# Nanobody mutations against an ArsR family regulator

The target is an ArsR family transcriptional regulator from Haloarculaceae.

Target sequence: MSKDWEPETVFEVIGSEEVRRILAAANVDPVSVQALSDRLDASEPTVYRRVNVCQEYDLLREDTRVDADGNHYKVYETTLERVCFELDGGGFEVDIELHRELVEENTTVRDGESKSDSKQ

Starting nanobody (VHH), numbered sequentially along the chain: QLQLVETGGGLVKPGGSLRLSCVVSGFKVSLFDTAWVRQAPGKELEWVSSIESYGGTKYYEDSVKGRFTISTDNAKNTLYLQMSSLKPEDTAVYYCARESLVTNLLGYWGQGTQVTVSS

Backbone model:
């Protein structure tokens, strides 16, 4: 679970067009750095740098897949569900909601989407 | 809160060496491009050196190539500038800085440390 963010940090990270495009792409389906590089028309090193930022702030989760040849590769999936900004007491407060990990295949009951709340 | 704090400046004779340190907090130094920028008295800010995030490429202004080395220590969350063969024209306040993801320009700065190269 991520810690409460400073509003300035949230504004900067979400204010990055590159970050928003990565999060949007990885929200549809888990994506590799290579797929992101192709979609964003950006070099893989550039994409990797921004994925690392997203992971530091818990906006992406990493998973490992296996291709048809048995090679392992990493994919990333967006965990961010919602960001809310409130102006209160002369300052901005920010609430971030992240998806909880979905129930794995082979579970008996699916509780629906999980969410994590910020604590104050 | 983001903080960058430079140390290691001082008075040194021409030909001498200094190592500047920039301890950062509020972010991991490895995740962002960082840079050293200097300002001599009465002059404009001058970019000195940059290092790309995650151990990437290092860049140097022409007049410092071969004399200055930028580096990071991720365990200490610190950016360094190793300066050697110092010249009087290297006299300046040296700032460390970090890129802004919004502008892709340097957007977060330390308070600076004075380097004086004099006989």
């Amino acid at each position: 679970m991520s810690k409460d963010w400073e509003p300035e940090t949230v504004f900067e990270v979400i204010g990055s067009e590159e970050v928003r495009r990565i999060l949007a792409a990885a929200n549809v389906d888990p994506v590799s750095v290579q797929a992101l590089s192709d979609r964003l028309d950006a070099s893989e090193p550039t994409v990797y740098r921004r994925v690392n930022v997203c992971q530091e702030y818990d906006l992406l989760r990493e998973d490992t897949r296996v291709d048809a040849d048995g090679n392992h590769y990493k994919v990333y999936e967006t965990t961010l569900e919602r960001v809310c900004f409130e102006l209160d007491g002369g300052g901005f407060e920010v609430d971030i909601e992240l998806h909880r990990e979905l129930v794995e295949e082979n579970t008996t009951v699916r509780d629906g989407e999980s969410k994590s709340d910020s604590k104050q | 809160q983001l903080q960058l704090v430079e140390t290691g400046g001082g008075l040194v004779k021409p030909g001498g060496s200094l190592r500047l340190s920039c301890v950062v907090s509020g972010f991991k130094v490895s995740l962002f491009d960082t840079a050293w920028v200097r300002q001599a008295p009465g002059k404009e800010l001058e970019w000195v050196s940059s290092i790309e995030s995650y151990g990437g490429t290092k860049y140097y202004e022409d007049s410092v190539k071969g004399r200055f080395t930028i580096s990071t220590d991720n365990a200490k969350n610190t950016l360094y500038l190793q300066m050697s063969s110092l010249k009087p024209e290297d006299t300046a306040v040296y700032y460390c800085a970090r890129e802004s993801l919004v502008t892709n320009l340097l957007g977060y700065w330390g308070q600076g440390t004075q380097v004086t190269v004099s006989s």

All structures and binding outcomes here are computed predictions, not measurements.

## The CDR3 loop

Trial 1. Is the nanobody mutation R98H expected to be enhancing, neutral or detrimental for affinity?

Prediction: Strongly detrimental. In the starting design, binder R98 forms a salt bridge with target E12, and with histidine there the nanobody cannot be placed reliably on the target. Histidine is shorter and mostly uncharged at neutral pH, so it probably cannot replace that pairing. The starting design remains the parent, the best design so far and the basis for the next mutation.

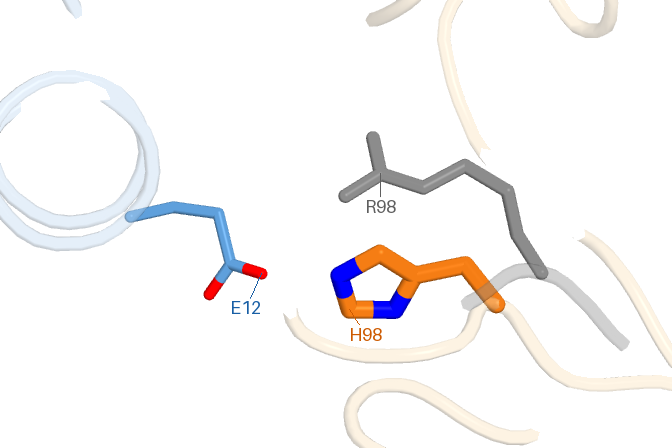
R98H beside target E12, with the old side chain in gray, the new one in orange and the target in blue. In every panel, a dashed line is a polar contact in that particular model; some don't hold up in repeat predictions, and the text doesn't count them.

Trial 2. Does the Y108V variant outperform the parent in modelled binding?

Prediction: No, it underperforms. Binder Y108 rests against target E12 and hydrogen-bonds to it, whereas valine only grazes target E8. The salt bridges from binder R98 to target E12 and from binder E99 to target R50 also disappear, suggesting that tyrosine helps position the loop. New contacts from binder L2, Y54 and S100, to target E6, R49 and E12 respectively, apparently do not compensate.

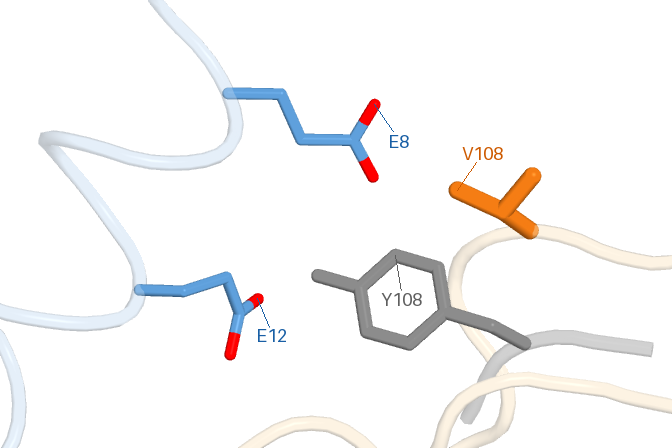
Y108V with target E8 and E12.

Trial 3. Which tag fits the predicted binding of V102I: better, worse or tie?

Prediction: Better. Both side chains lie against target E12 and G15. Glycine leaves room on a helix surface, which the extra carbon of isoleucine may fill more snugly. Elsewhere, binder Y54 gains contact with target P45, while binder S53 loses its hydrogen bond to target R49. V102I is carried forward in the new parent.

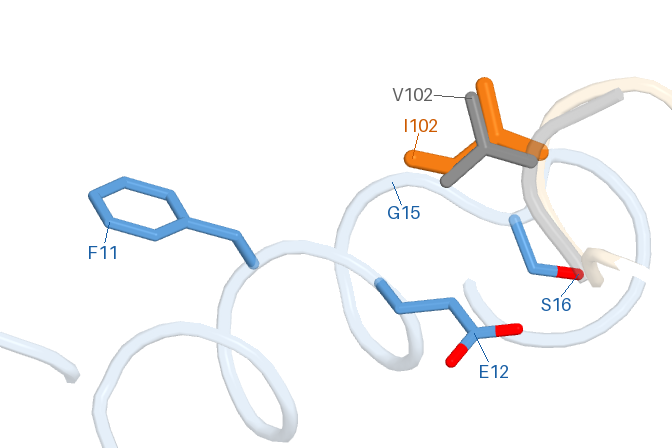
V102I with target F11, E12, G15 and S16.

## Across the three binding loops

Trial 4. How would you classify the computed effect of F32Y on affinity: enhancing, neutral or detrimental?

Prediction: Strongly detrimental. Binder F32 makes a nonpolar contact with target V53, but tyrosine merely brushes target Y57. The nanobody shifts, and its Y54 loses contact with target P45. The only added group is a hydroxyl, so this spot may lack the room or the polar partner it needs.

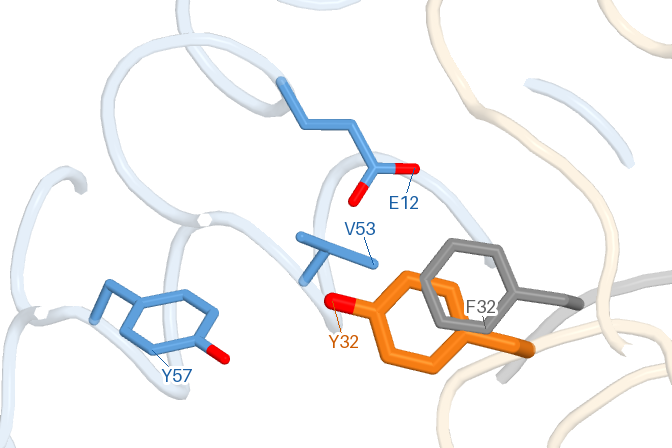
F32Y with target E12, V53 and Y57.

Trial 5. With I102 now in place, is R98H predicted to outperform the parent at binding?

Prediction: No, it underperforms by a wide margin. Removing the arginine that pairs with target E12 again leaves no dependable model of the complex. The same result in two backgrounds supports a need for a long, positively charged side chain here.

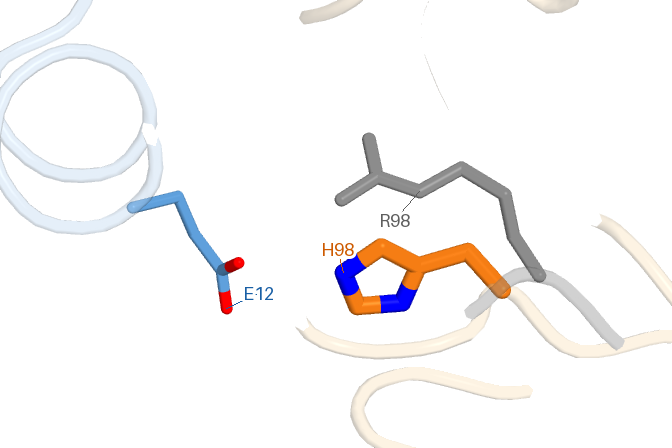
R98H with target E12.

Trial 6. Should the expected binding of T57S be tagged better, worse or tie?

Prediction: Worse. Neither threonine nor serine at this CDR2 position keeps a consistent contact with the target, so direct contacts do not explain the result. Binder S53 regains its hydrogen bond to target R49, but binder F32 and Y54 lose their packing against target V53 and P45, respectively. Threonine may help by supporting the shape of the loop.

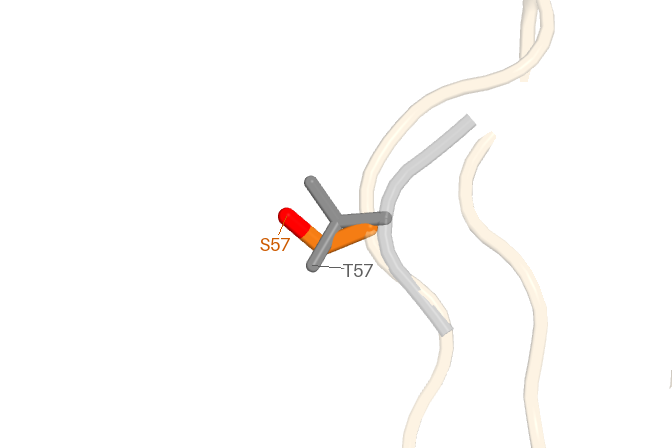
T57S, with the old binder laid onto the new pose and no target residue near enough to draw.

Trial 7. Is the modelled effect of S53Y on affinity enhancing, neutral or detrimental?

Prediction: Strongly detrimental. The parent's S53 makes only light contact with target R49, yet the tyrosine variant has no convincing bound arrangement. A plausible reading is that this part of CDR2 sits too close to the target helix to accommodate a large ring.

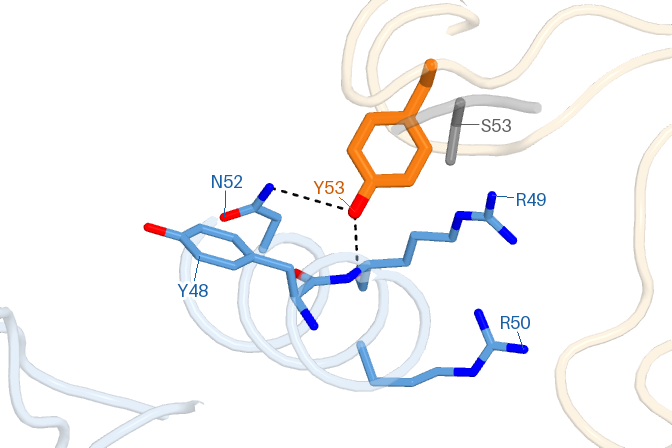
S53Y with target Y48, R49, R50 and N52.

## CDR3 around target E12

Trial 8. Does the S100D variant outperform the parent in computed binding?

Prediction: No, it underperforms. Binder S100 just reaches target E12, and aspartate puts a second negative charge near that glutamate. The nanobody moves: its Y54 trades target P45 for N52, its L31 loses target N52, and its F32 loses target V53. In this parent, the cost may lie in that rearrangement and the packing it gives up.

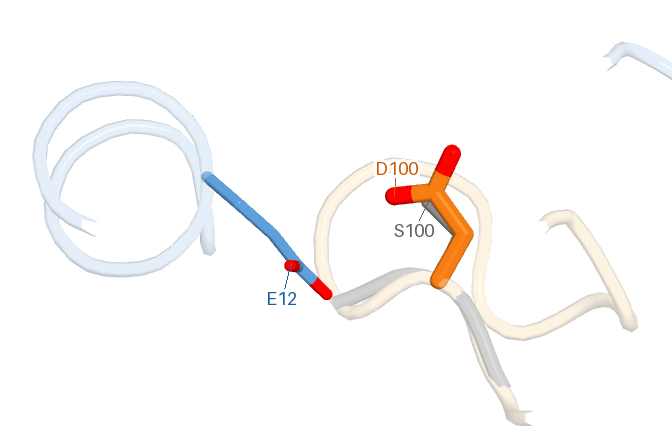
S100D near target E12, with the old binder laid onto the new pose.

Trial 9. Better, worse or tie: how is I102H predicted to bind relative to the parent?

Prediction: Far worse. Binder I102 covers target E12 and G15, while histidine leaves the placement of the nanobody uncertain. Valine and isoleucine both fit here, which suggests that the patch suits a branched, nonpolar side chain more than a flat, polar ring.

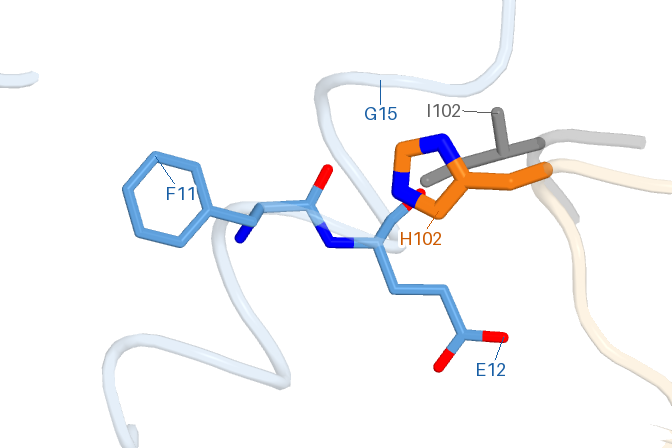
I102H with target F11, E12 and G15.

Trial 10. Would you class S100K as enhancing, neutral or detrimental for predicted affinity?

Prediction: Strongly detrimental. Serine's slight contact with target E12 gives way to a complex that cannot be modelled with confidence. Lysine could in principle pair with that glutamate, so attraction to the nearest charge is a poor guide here. Its length, or the positive charges of binder R98 and target R50, may be the obstacle.

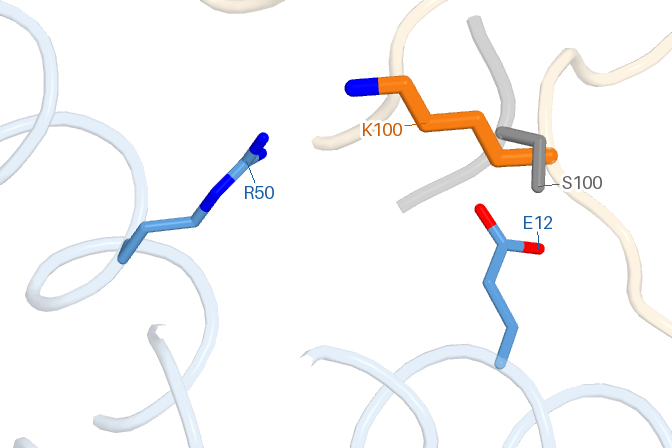
S100K with target E12 and R50.

Trial 11. Is the Y108N variant expected to outperform the parent at binding?

Prediction: No, it falls far short. The parent's tyrosine both packs against and hydrogen-bonds to target E12, and no reliable binding position emerges with asparagine. Asparagine can donate a hydrogen bond, but it probably lacks the reach and broad surface that the ring provides.

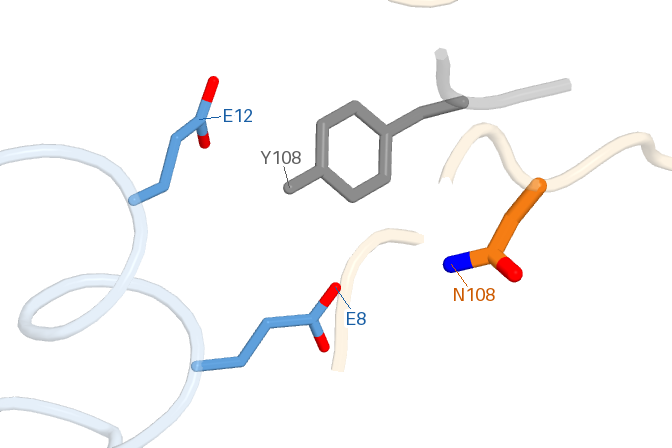
Y108N with target E8 and E12, the variant laid onto the parent's pose.

Trial 12. Which tag does Y108R earn for modelled binding: better, worse or tie?

Prediction: Far worse. Once more, replacing the tyrosine that meets target E12 leaves the bound arrangement unresolved, even though arginine offers an opposite charge. Together, the valine, asparagine and arginine results suggest that this position depends on tyrosine's combination of a rigid ring and a well-placed hydroxyl.

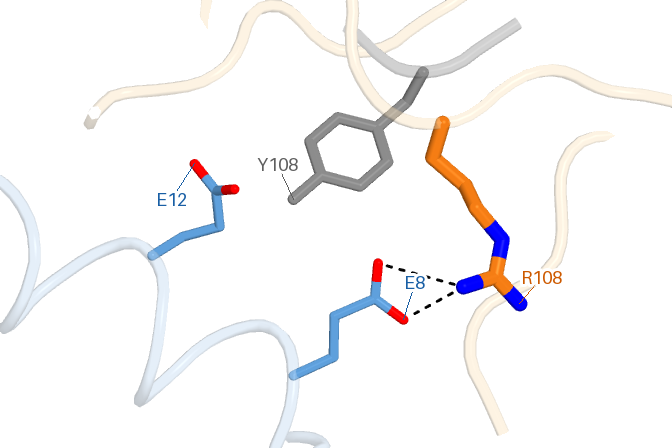
Y108R with target E8 and E12.

## The loops facing target R49, R50 and E12

Trial 13. Is Y54I enhancing, neutral or detrimental for computed affinity?

Prediction: Detrimental. Binder Y54 spreads across target P45, Y48 and R49, whereas isoleucine keeps only the R49 contact. A broad aromatic ring seems better able to span this stretch of helix. A new hydrogen bond from binder N104 to target R50 does not appear to make up the difference.

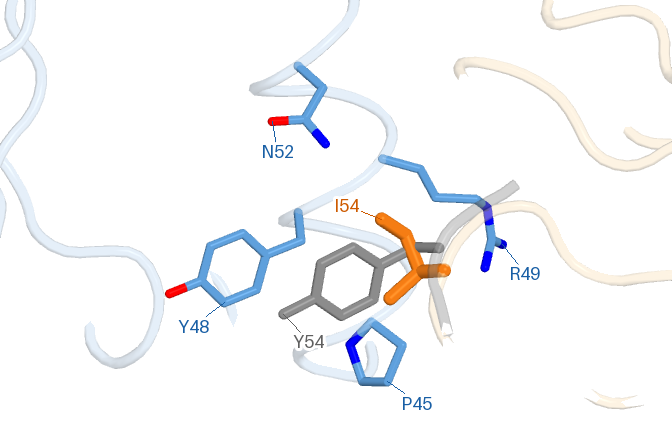
Y54I with target P45, Y48, R49 and N52.

Trial 14. Does the L101W variant outperform the parent in predicted binding?

Prediction: No, it underperforms badly. Binder L101 nestles among target E12, V13 and R50, and it makes a backbone hydrogen bond to E12. With tryptophan, there is no trustworthy fit to the target. The double ring is probably too bulky for the space that leucine occupies.

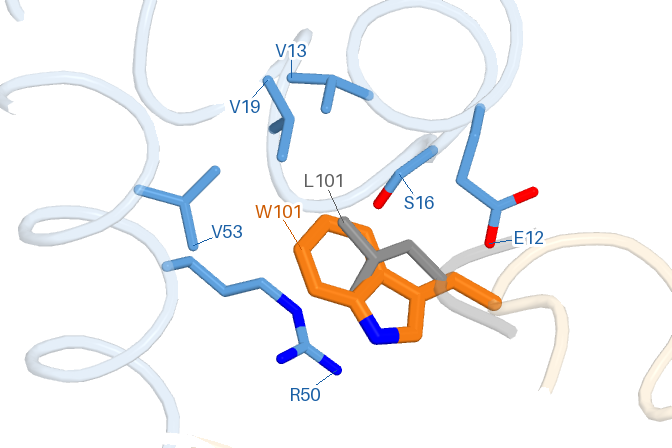
L101W with target E12, V13, S16, V19, R50 and V53.

Trial 15. How should the expected effect of D33W on affinity be classified: enhancing, neutral or detrimental?

Prediction: Enhancing. Binder D33 forms a salt bridge with target R49 in the starting design, but in the current parent it only packs against that arginine. Tryptophan keeps this contact, and its ring may offer a broad face for a cation–π interaction. In addition, binder E52 now lies against target P45 and R49, and binder E99 gains a salt bridge with R49, so part of the benefit may be indirect. D33W joins V102I in the parent.

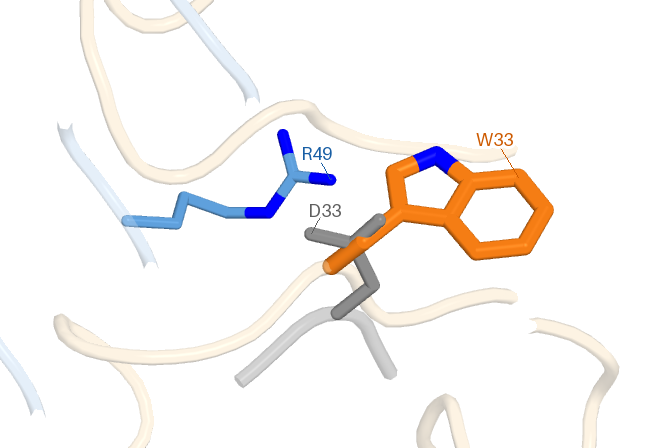
D33W with target R49.

Trial 16. On the parent carrying W33 and I102, is the predicted binding of S100D better, worse or a tie?

Prediction: Better. As in trial 8, a glancing contact between serine and target E12 becomes a close approach of two negative charges. This time the nanobody holds its position and loses no other contacts. The two parents differ only at position 33, so W33 may steady the interface enough to accept aspartate, although the contacts do not explain why it helps. S100D is kept.

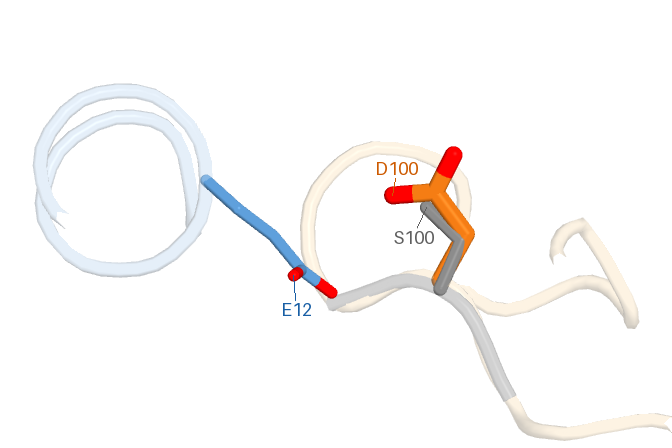
S100D with target E12.

## The whole interface

The best design overall combines D33W, S100D and V102I. It is predicted to bind far better than the starting nanobody, and its interface is modelled with confidence.

Final sequence: QLQLVETGGGLVKPGGSLRLSCVVSGFKVSLFWTAWVRQAPGKELEWVSSIESYGGTKYYEDSVKGRFTISTDNAKNTLYLQMSSLKPEDTAVYYCAREDLITNLLGYWGQGTQVTVSS

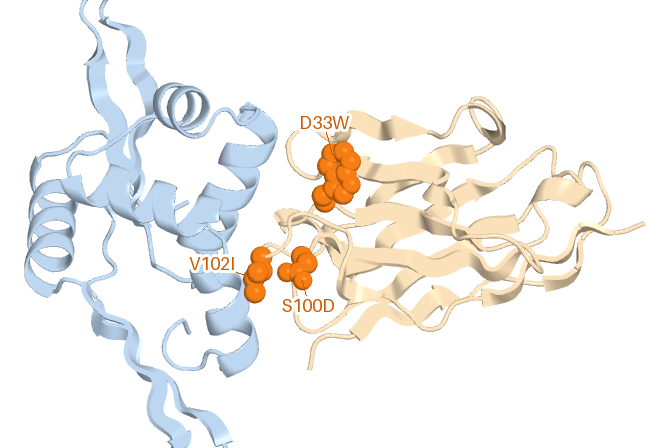
The final complex, with the target in pale blue, the binder in pale orange and the side chains changed by D33W, S100D and V102I as orange spheres.

The predictions favor a binder that surrounds target E12 with several kinds of contact from CDR3: a salt bridge from R98, a ring and hydroxyl from Y108, and packing plus a backbone hydrogen bond from L101. In the final design, L101 also makes a backbone hydrogen bond to target S16. Binder position 102 suits a branched, nonpolar side chain over target G15, with isoleucine preferred to valine.

Around target R49 and R50, they favor aromatic surfaces alongside acidic partners. Binder W33 lies against R49, binder E52 and E99 form salt bridges with it, and E99 also pairs with R50. Binder Y54 covers target P45 and Y48. Farther along the target surface, binder F32 meets V53, binder L31 meets N52 and E56, and binder K28 pairs with E56. The roles of binder K28, L31, E52 and E99 rest on modelled contacts alone, since no trial changes them.

The predictions argue against replacing binder R98 or Y108, putting large rings at 53 or 101, or introducing tyrosine at 32, isoleucine at 54, serine at 57, lysine at 100 or histidine at 102. They favor aspartate at 100 only in the design that also carries W33, so a charge at that position is best judged together with the rest of the interface.